The site to be bound on this MannoseP isomerase/GMP-like beta-helix domain-containing protein, from an Atribacteria bacterium, poses a problem of mixed chemistry. A largely helical stretch presents methionine, isoleucine and aromatic side chains right beside serines, aspartates and an arginine. A binder has to cover the nonpolar surface without stranding the polar groups around it.

The binder is a 118-residue nanobody. All structures and outcomes here come from a predictive model rather than from measurement, and real binding may differ.

Target sequence: MEKVSNRLVVKGDFSWDDIGSWTSMERIFPQDKDGNVVQGGHEGVDTKKCVIVNDEGLIVTIGLSDLVIVSSGDIKLIYPKKREGDLKKIIKSIANNEKYKKYL

Starting nanobody: QVQLVESGGGLVQAGGSLRLSCAASGSGIEIDIMGWYRQAPGKQRDFLAVIWKSGRTYYADSVKGRFTISRDNAKNTAYLQMNSLKVEDTAVYYCAAVLADPDNPLYWGQGTQVTVSS

Predicted structure:
């Protein structure tokens, strides 16, 4: 995904190898006044302590807290931060679903 | 514990290029995210770029297109290629790292000076 100088910066594709890393962003990025870490387009009302990563378009949140919200490619991933350890369960579920395993 | 050591700083003329390196060392560490920040005298520390273990990157708008972050996971080393340098890029450049284990703090290197002359 890395590009040399003088070319377009390529947006990162969603990677299931990034699971377990989303809450790590809170440790390396500054948080805004509401405790959010936001990358990409976002507007919120009463949105606090969230990690929001948006490749394209706009994510809107109202009255949400303590979530990871990731929109990357065809994947929308939303979960409470303290449930990040459970993400492997959803990967297994998707792998066993003929309709959705193409998203792996 | 983790130690981060930056290298590659120095004096360069405007329009030039530099490549910074940050080697992370420590027993049994798994580094999740590595990044680069900088701080000019009298200014706050500014975010520049991060790279995830997967290779995903994210850049501050101020350096997008000029700076490229990369990493070698086998060496636990991150790199920052800086092109088209401007006098305004003069700063101490810091490496940062976050371990996969969330009980660990954000780690910082001691910094390397980059000076861009006109």
């Amino acid at each position: 995904m890395e590009k040399v100088s003088n070319r377009l910066v390529v947006k990162g594709d969603f990677s299931w190898d990034d699971i377990g890393s989303w809450t790590s962003m809170e440790r390396i990025f500054p948080q805004d006044k509401d405790g959010n870490v936001v990358q990409g387009g976002h507007e919120g009302v009463d949105t606090k302590k969230c990690v929001i990563v948006n490749d394209e378009g706009l994510i809107v949140t109202i009255g949400l807290s303590d979530l990871v919200i990731v929109s990357s490619g065809d994947i929308k991933l939303i979960y409470p931060k303290k449930r990040e350890g459970d993400l492997k369960k959803i990967i297994k579920s998707i792998a066993n679903n003929e309709k959705y395993k193409k998203y792996l | 514990q983790v130690q981060l050591v930056e290298s590659g700083g120095g004096l360069v003329q405007a329009g030039g290029s530099l490549r910074l390196s940050c080697a992370a060392s420590g027993s049994g560490i798994e580094i999740d995210i590595m990044g680069w920040y900088r701080q000019a005298p009298g200014k706050q520390r500014d975010f520049l770029a991060v790279i995830w273990k997967s290779g995903r990157t994210y850049y501050a708008d101020s350096v997008k297109g000029r700076f490229t972050i990369s990493r070698d996971n086998a060496k636990n080393t991150a790199y920052l290629q800086m092109n088209s340098l401007k006098v305004e890029d003069t700063a101490v450049y810091y490496c940062a790292a976050v371990l996969a284990d969330p009980d660990n703090p954000l780690y910082w290197g001691q910094g390397t000076q980059v000076t861009v002359s006109s």

Numbering runs sequentially along each chain, not by an antibody scheme. Every substitution is made in the binder, on the running best, and is judged against that design.

## Round 1: Leu99 to Ala

Leu99, in CDR3, hydrogen-bonds to target Arg27 through its backbone. Per the model, changing it to Ala probably does not alter affinity for the target. Ala99 makes the same bond, which needs no particular side chain, so the leucine's bulk seems dispensable. The starting design remains the running best.

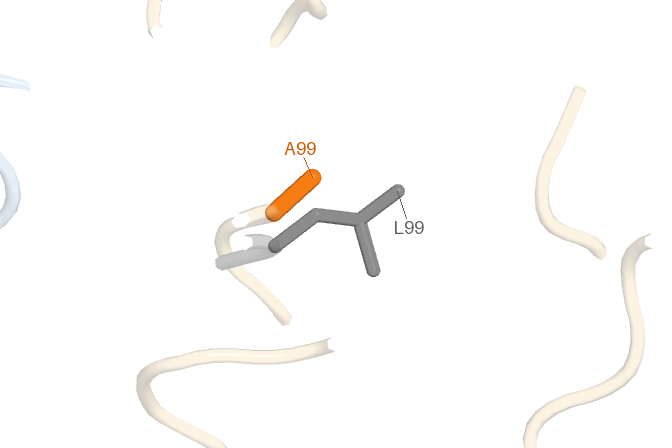
Leu99 to Ala, with no target residue near enough to draw; close-ups show the old side chain in gray, the new one in orange and target residues in blue. Here and below, any dashes link polar atoms that lie close in one sampled model; the discussion ignores those that don't recur across predictions.

## Round 2: Ser54 to Thr

Ser54, in CDR2, hydrogen-bonds to target Asp18. Modeling suggests that with Thr here the binder retains its affinity. Thr54 keeps that bond and also touches target Asp17. The hydroxyl common to both residues is probably what counts, with the extra methyl adding little. Ser54 stays.

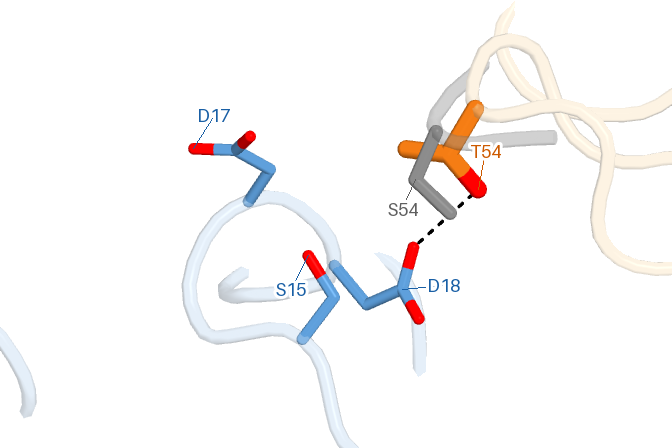
Ser54 to Thr, beside target Ser15, Asp17 and Asp18.

## Round 3: Asp32 to Tyr

Asp32, in CDR1, rests against target Ser21 and hydrogen-bonds to both it and Ser24. The predicted interaction between the target and the Tyr32 variant suffers badly. The model cannot place this variant with confidence, so no new contacts can be assigned. A large, rigid ring may not fit so close to the helix. Asp32 stays.

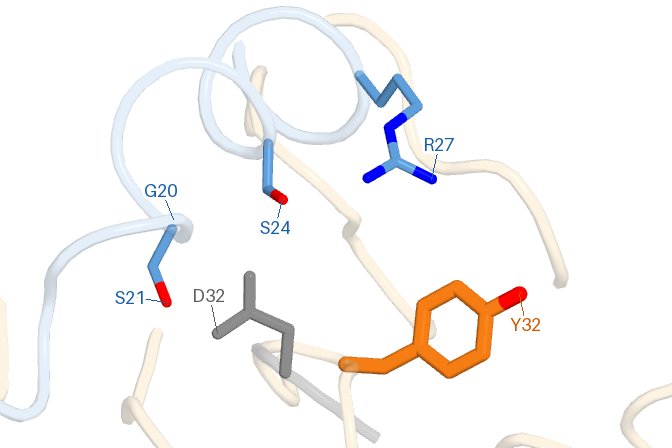
Asp32 to Tyr, with the variant overlaid on the earlier pose near target Gly20, Ser21, Ser24 and Arg27.

## Round 4: Leu99 to Ile

Leu99 again offers only its backbone bond to target Arg27. If Ile is introduced, binding is expected to stay about the same. The bond persists, and binder Arg56 gains a salt bridge to target Asp55 with no evident benefit. As with Ala, the side chain appears to matter little, and Leu99 is kept.

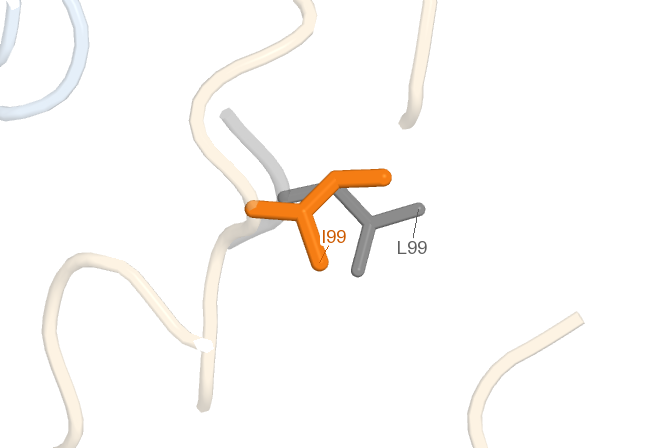
Leu99 to Ile, with no target residue within drawing distance.

## Round 5: Gly35 to Tyr

Gly35, in CDR1, only grazes target Ile28. Predicted affinity with Tyr in its place: severely compromised. No reliable binding arrangement emerges. The absence of a side chain may be what leaves room for target Ile28, in which case a ring would crowd it out. Gly35 stays.

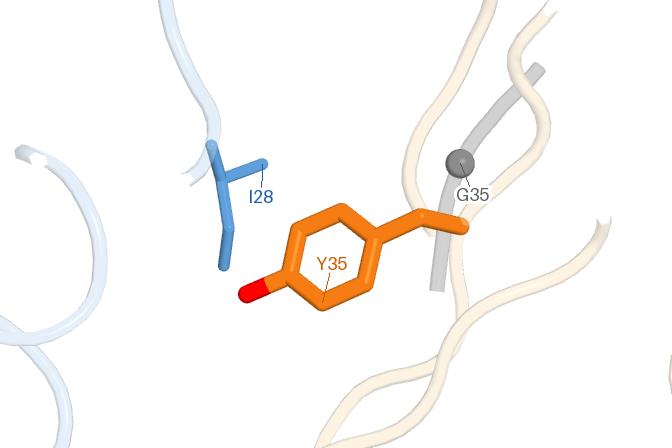
Gly35 to Tyr, next to target Ile28.

## Round 6: Trp52 to Leu

Trp52, in CDR2, lies against target Asp18 and Met25. After its replacement by Leu, the modeled interface is plausibly much more stable. Leu52 touches target Ser21 instead, and binder Tyr37 loses its packing against target Ile28. These contacts alone do not explain the gain, but a smaller side chain may let CDR2 settle more comfortably against the helix. This variant becomes the running best.

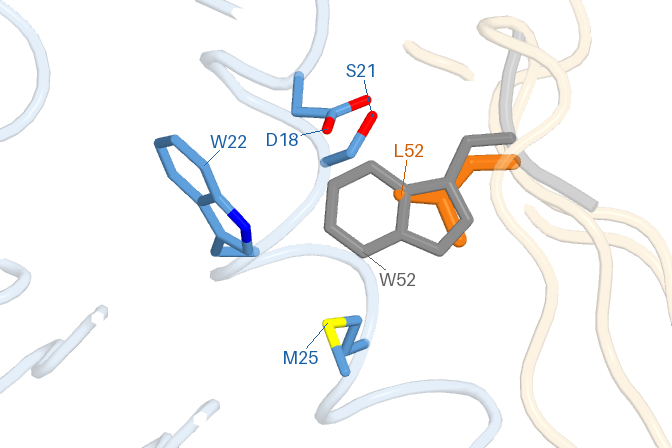
Trp52 to Leu, among target Asp18, Ser21, Trp22 and Met25.

## Round 7: Glu30 to Asp and Leu52 to Arg

Glu30, in CDR1, has no persistent contact with the target, while Leu52 touches target Ser21. Per the model, changing them to Asp and Arg together probably lowers affinity.

Asp30 is equally unengaged. Arg52 lies against target Asp18 and Trp22, forms a salt bridge with Asp18 and hydrogen-bonds to Ser21. However, binder Arg56 loses its own salt bridge to target Asp18, and binder Asp32 no longer rests against target Ser21. The two arginines may compete for one carboxylate, though neither substitution is tested alone. Both are dropped.

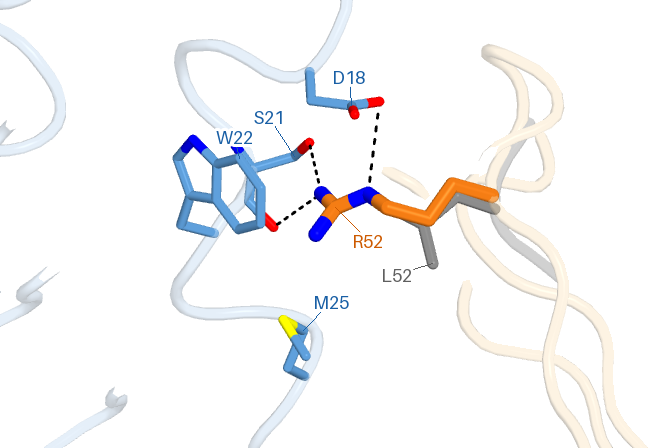
Leu52 to Arg, among target Asp18, Ser21, Trp22 and Met25.

## Round 8: Pro102 to Gly

Pro102, in CDR3, just brushes target Arg27. Modeling suggests that with Gly here the binder loses affinity. Gly102 makes a backbone hydrogen bond to target Arg27, but the one from binder Leu99 disappears, as does the salt bridge from binder Arg56 to target Asp18. Proline restricts the backbone, and a freer loop may cost more to order on binding. Pro102 stays.

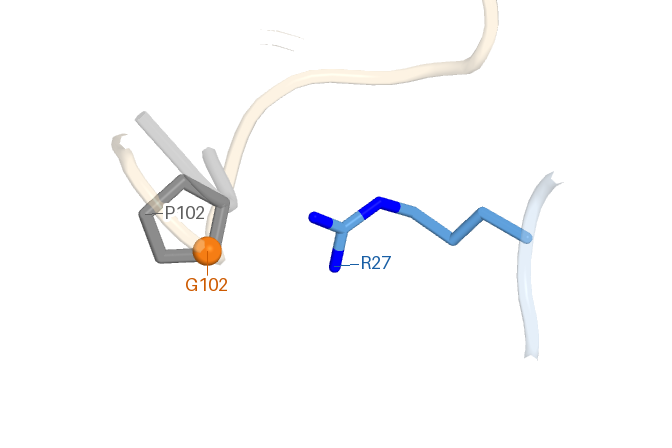
Pro102 to Gly, near target Arg27.

## Round 9: Tyr58 to Arg

Tyr58, in CDR2, spreads over target Met25, Phe29, Gln39 and Val53. The computed interaction with the Arg58 variant suffers heavily. Arg58 still touches target Phe29 and hydrogen-bonds to Gln39, but leaves Met25 and Val53. Target Ile28 also trades contact with binder Ala96 for binder Tyr37. A slender, charged chain is probably a poor cover for this mostly nonpolar patch. Tyr58 stays.

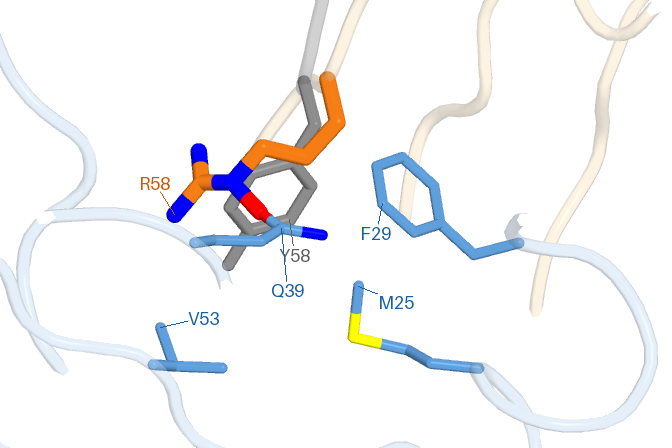
Tyr58 to Arg, facing target Met25, Phe29, Gln39 and Val53.

## Round 10: Tyr58 to Phe

Tyr58 covers the same patch of target Met25, Phe29, Gln39 and Val53. If Phe is introduced, binding is predicted to improve. Phe58 holds Met25, Gln39 and Val53 and exchanges Phe29 for target Trp22. Binder Leu52 and Arg56 now reach that tryptophan too, although Arg56 loses its bond to the backbone of target Asp13. Phe likely keeps the useful ring without the cost of burying a hydroxyl. This variant becomes the running best.

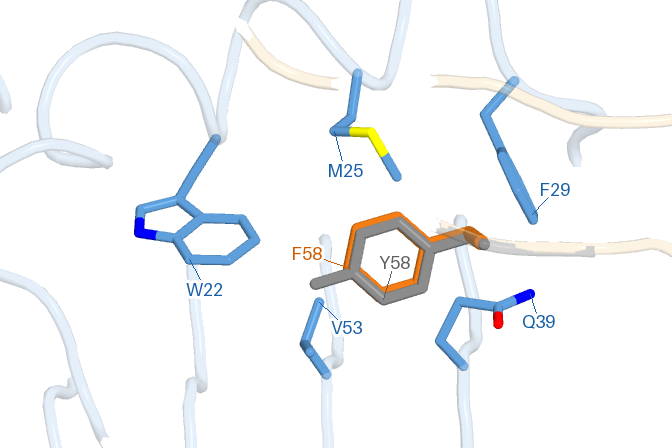
Tyr58 to Phe, facing target Trp22, Met25, Phe29, Gln39 and Val53.

## Round 11: Val98 to Tyr

Val98, in CDR3, nestles against target Arg27 and Ile28. Predicted affinity with Tyr here: greatly reduced. Tyr98 keeps those contacts, adds target Ser24 and hydrogen-bonds to Arg27. Meanwhile, binder Asp32 loses its bond to target Ser24, and binder Ile33 shifts from target Ser24 and Met25 to Ser21. The ring seems to win its contacts by displacing CDR1. Val98 stays.

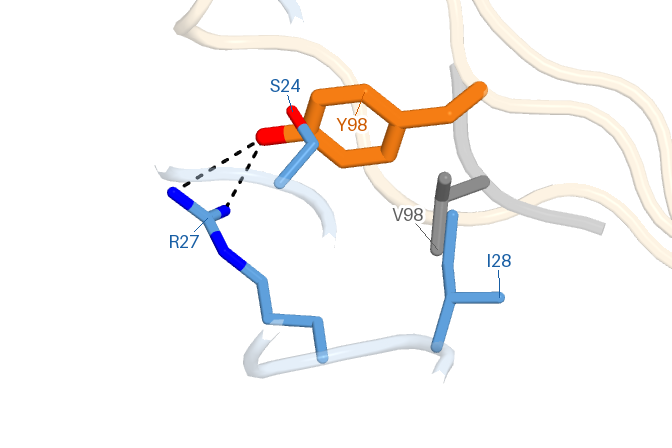
Val98 to Tyr, against target Ser24, Arg27 and Ile28.

## Round 12: Pro102 to Ile

Pro102 has only its glancing contact with target Arg27. With Ile in its place, the modeled interface is plausibly less stable. Ile102 finds no lasting partner. Binder Asp103 and Asn104 gain hydrogen bonds to target Arg27 and Ser24 respectively, but binder Leu99 loses its bond to target Arg27 and binder Phe58 leaves target Trp22. Since Gly also fares worse, proline probably serves by shaping the loop. It is kept.

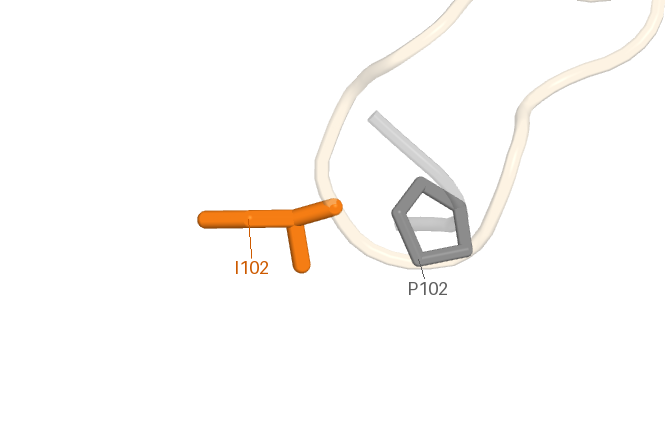
Pro102 to Ile, with the old binder overlaid on the new pose and no target residue near enough to draw.

## Round 13: Leu52 to Tyr

Leu52 now touches target Asp18, Ser21 and Trp22. Per the model, changing it to Tyr probably lowers affinity sharply. Tyr52 contacts target Asp18, Ser21 and Met25 and hydrogen-bonds to Gln39. Binder Phe58 loses target Trp22 and Met25, and binder Arg56 also loses Trp22. The added ring appears to intrude on space that Phe58 uses better. Leu52 stays.

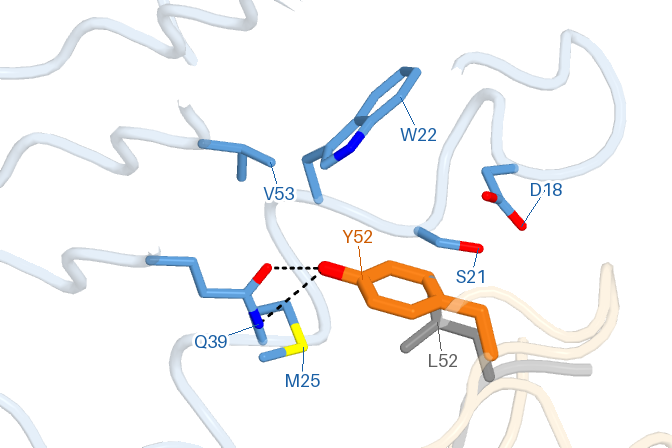
Leu52 to Tyr, among target Asp18, Ser21, Trp22, Met25, Gln39 and Val53.

## Round 14: Val98 to Glu

Val98 sits against target Arg27 and Ile28. Modeling suggests that with Glu here the binder loses a great deal of affinity. Glu98 forms a salt bridge with target Arg27 and a hydrogen bond to Ser24, but gives up Ile28. Binder Asp32 again loses its bond to target Ser24, and binder Val50 and Leu52 lose target Phe29 and Ser21 respectively. Taken with Tyr98, this suggests that longer, polar-tipped side chains disturb a spot suited to a compact hydrophobe. Val98 stays.

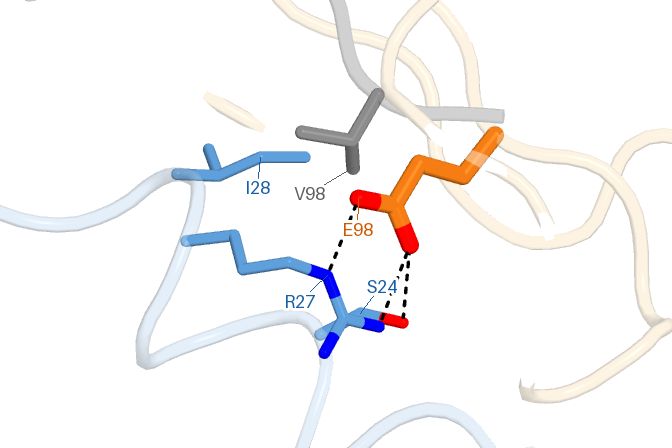
Val98 to Glu, beside target Ser24, Arg27 and Ile28.

## Round 15: Ile33 to Leu and Val50 to Asp

Ile33, in CDR1, contacts target Ser24, Met25 and Ile28, and Val50, in CDR2, contacts target Ile28 and Phe29. The predicted interaction with the variant carrying Leu33 and Asp50 suffers severely. The model finds no trustworthy placement for it. Burying a carboxylate against nonpolar residues is a plausible cause, but the altered branching at position 33 could also contribute. Neither substitution is kept.

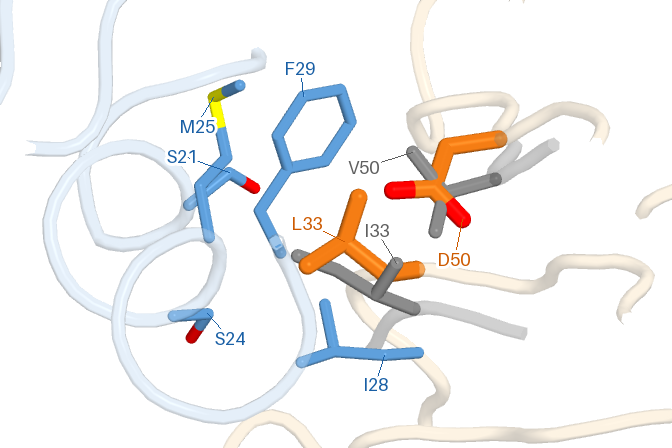
Ile33 to Leu and Val50 to Asp, against target Ser21, Ser24, Met25, Ile28 and Phe29.

## Round 16: Asp32 to Leu and Val50 to Ala

Asp32 hydrogen-bonds to target Ser21 and Ser24 and rests against Ser21, while Val50 meets target Ile28 and Phe29. If Leu32 and Ala50 are introduced together, binding is expected to improve.

Leu32 touches target Ser21 without the hydrogen bonds, and Ala50 keeps only target Phe29. Binder Ile33 gains target Phe29, binder Tyr37 regains its packing against target Ile28, and binder Ser54 adds a backbone bond to target Asp18. In exchange, binder Leu52 leaves target Ser21, binder Phe58 leaves target Trp22, and the bond from binder Leu99 to target Arg27 is lost.

Leu may be cheaper to bury than Asp, and Ala may let its neighbors close in, but the credit cannot be divided. The pair is carried forward as the running best.

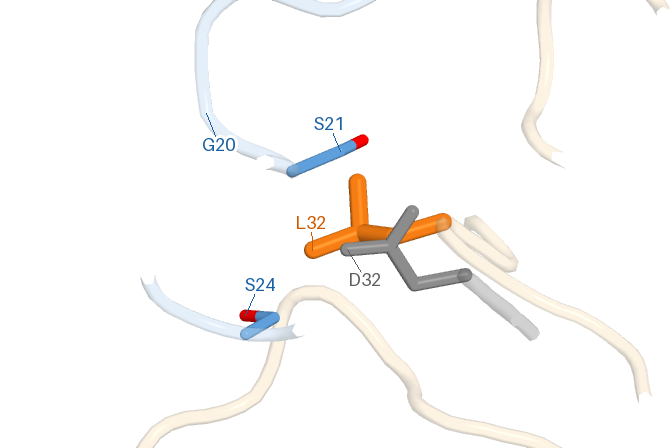
Asp32 to Leu, near target Gly20, Ser21 and Ser24.

## Round 17: Leu52 to Trp

Leu52 here touches target Asp18 and Trp22. Predicted affinity with the original Trp restored: strongly compromised. Trp52 contacts target Asp18, Met25 and Phe29. Binder Ile33 loses target Phe29, binder Phe58 loses target Val53, and the backbone bond from binder Ser54 to target Asp18 goes. Like Tyr, the bulky ring seems to take surface at its neighbors' expense. Leu52 stays.

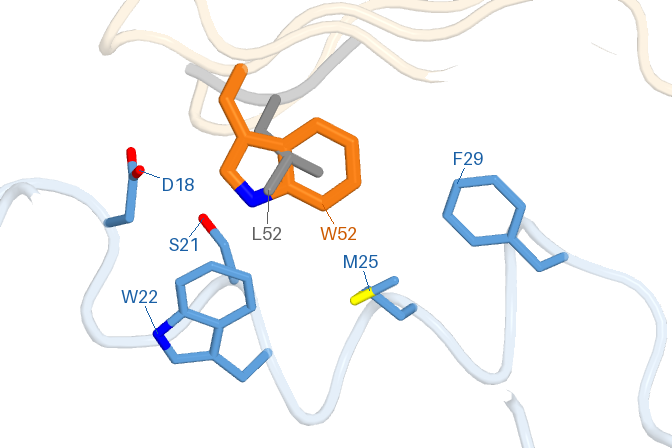
Leu52 to Trp, among target Asp18, Ser21, Trp22, Met25 and Phe29.

## Round 18: Phe58 to Val

Phe58 now spans target Met25, Phe29, Gln39 and Val53. After its replacement by Val, the modeled interface is plausibly far less stable. Val58 reaches only target Phe29 and Gln39, and a new contact between binder Leu52 and target Phe29 does not compensate. Arg58 lost the same Met25 and Val53 contacts, so the patch probably needs a ring's breadth as well as nonpolar character. Phe58 stays.

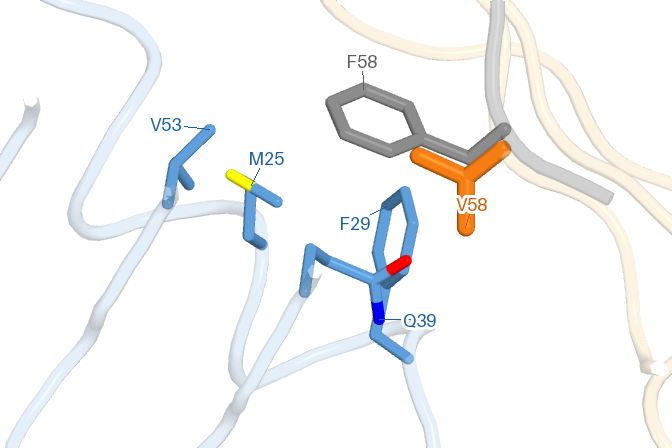
Phe58 to Val, facing target Met25, Phe29, Gln39 and Val53.

## The resulting design and what the site wants

The best design overall is the one from round 16, which carries Asp32 to Leu, Val50 to Ala, Trp52 to Leu and Tyr58 to Phe. It is predicted to bind far better than the starting nanobody, and its interface is modeled with confidence.

Final nanobody: QVQLVESGGGLVQAGGSLRLSCAASGSGIEILIMGWYRQAPGKQRDFLAAILKSGRTFYADSVKGRFTISRDNAKNTAYLQMNSLKVEDTAVYYCAAVLADPDNPLYWGQGTQVTVSS

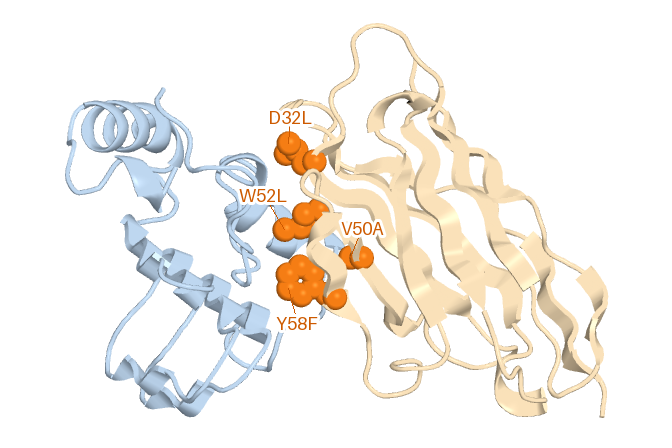
The whole final complex, with the target in pale blue, the binder in pale orange and the side chains that differ from the start as orange spheres.

The predictions favor close, uncrowded nonpolar coverage of target Met25, Ile28 and Phe29. Binder Ile33 touches each of these, with Tyr37, Ala96 and Val98 around target Ile28, and Phe47 and Ala50 against target Phe29. Position 58 does best with a plain aromatic ring, position 52 with a medium aliphatic side chain such as Leu, and position 98 with compact Val. Leu32 and Ala50 are supported only as a pair.

Polar contacts complete the modeled interface. Binder Tyr37 bonds to the backbone of target Ile28, Ser or Thr at binder position 54 serves target Asp18, and binder Arg56 engages target Asp13, Asp55 and Ser72. The model also prefers Gly35 and Pro102 to the alternatives tried, while position 99 accepts Ala, Leu or Ile alike.

The predictions disfavor aromatic bulk at binder positions 32, 35, 52 and 98, and a short side chain at 58. Charge fares poorly at 58 and 98, and is suspect at 50 and 52, where it is tested only alongside another substitution. On this target, a new hydrogen bond or salt bridge is not expected to pay when it disrupts the packing around it.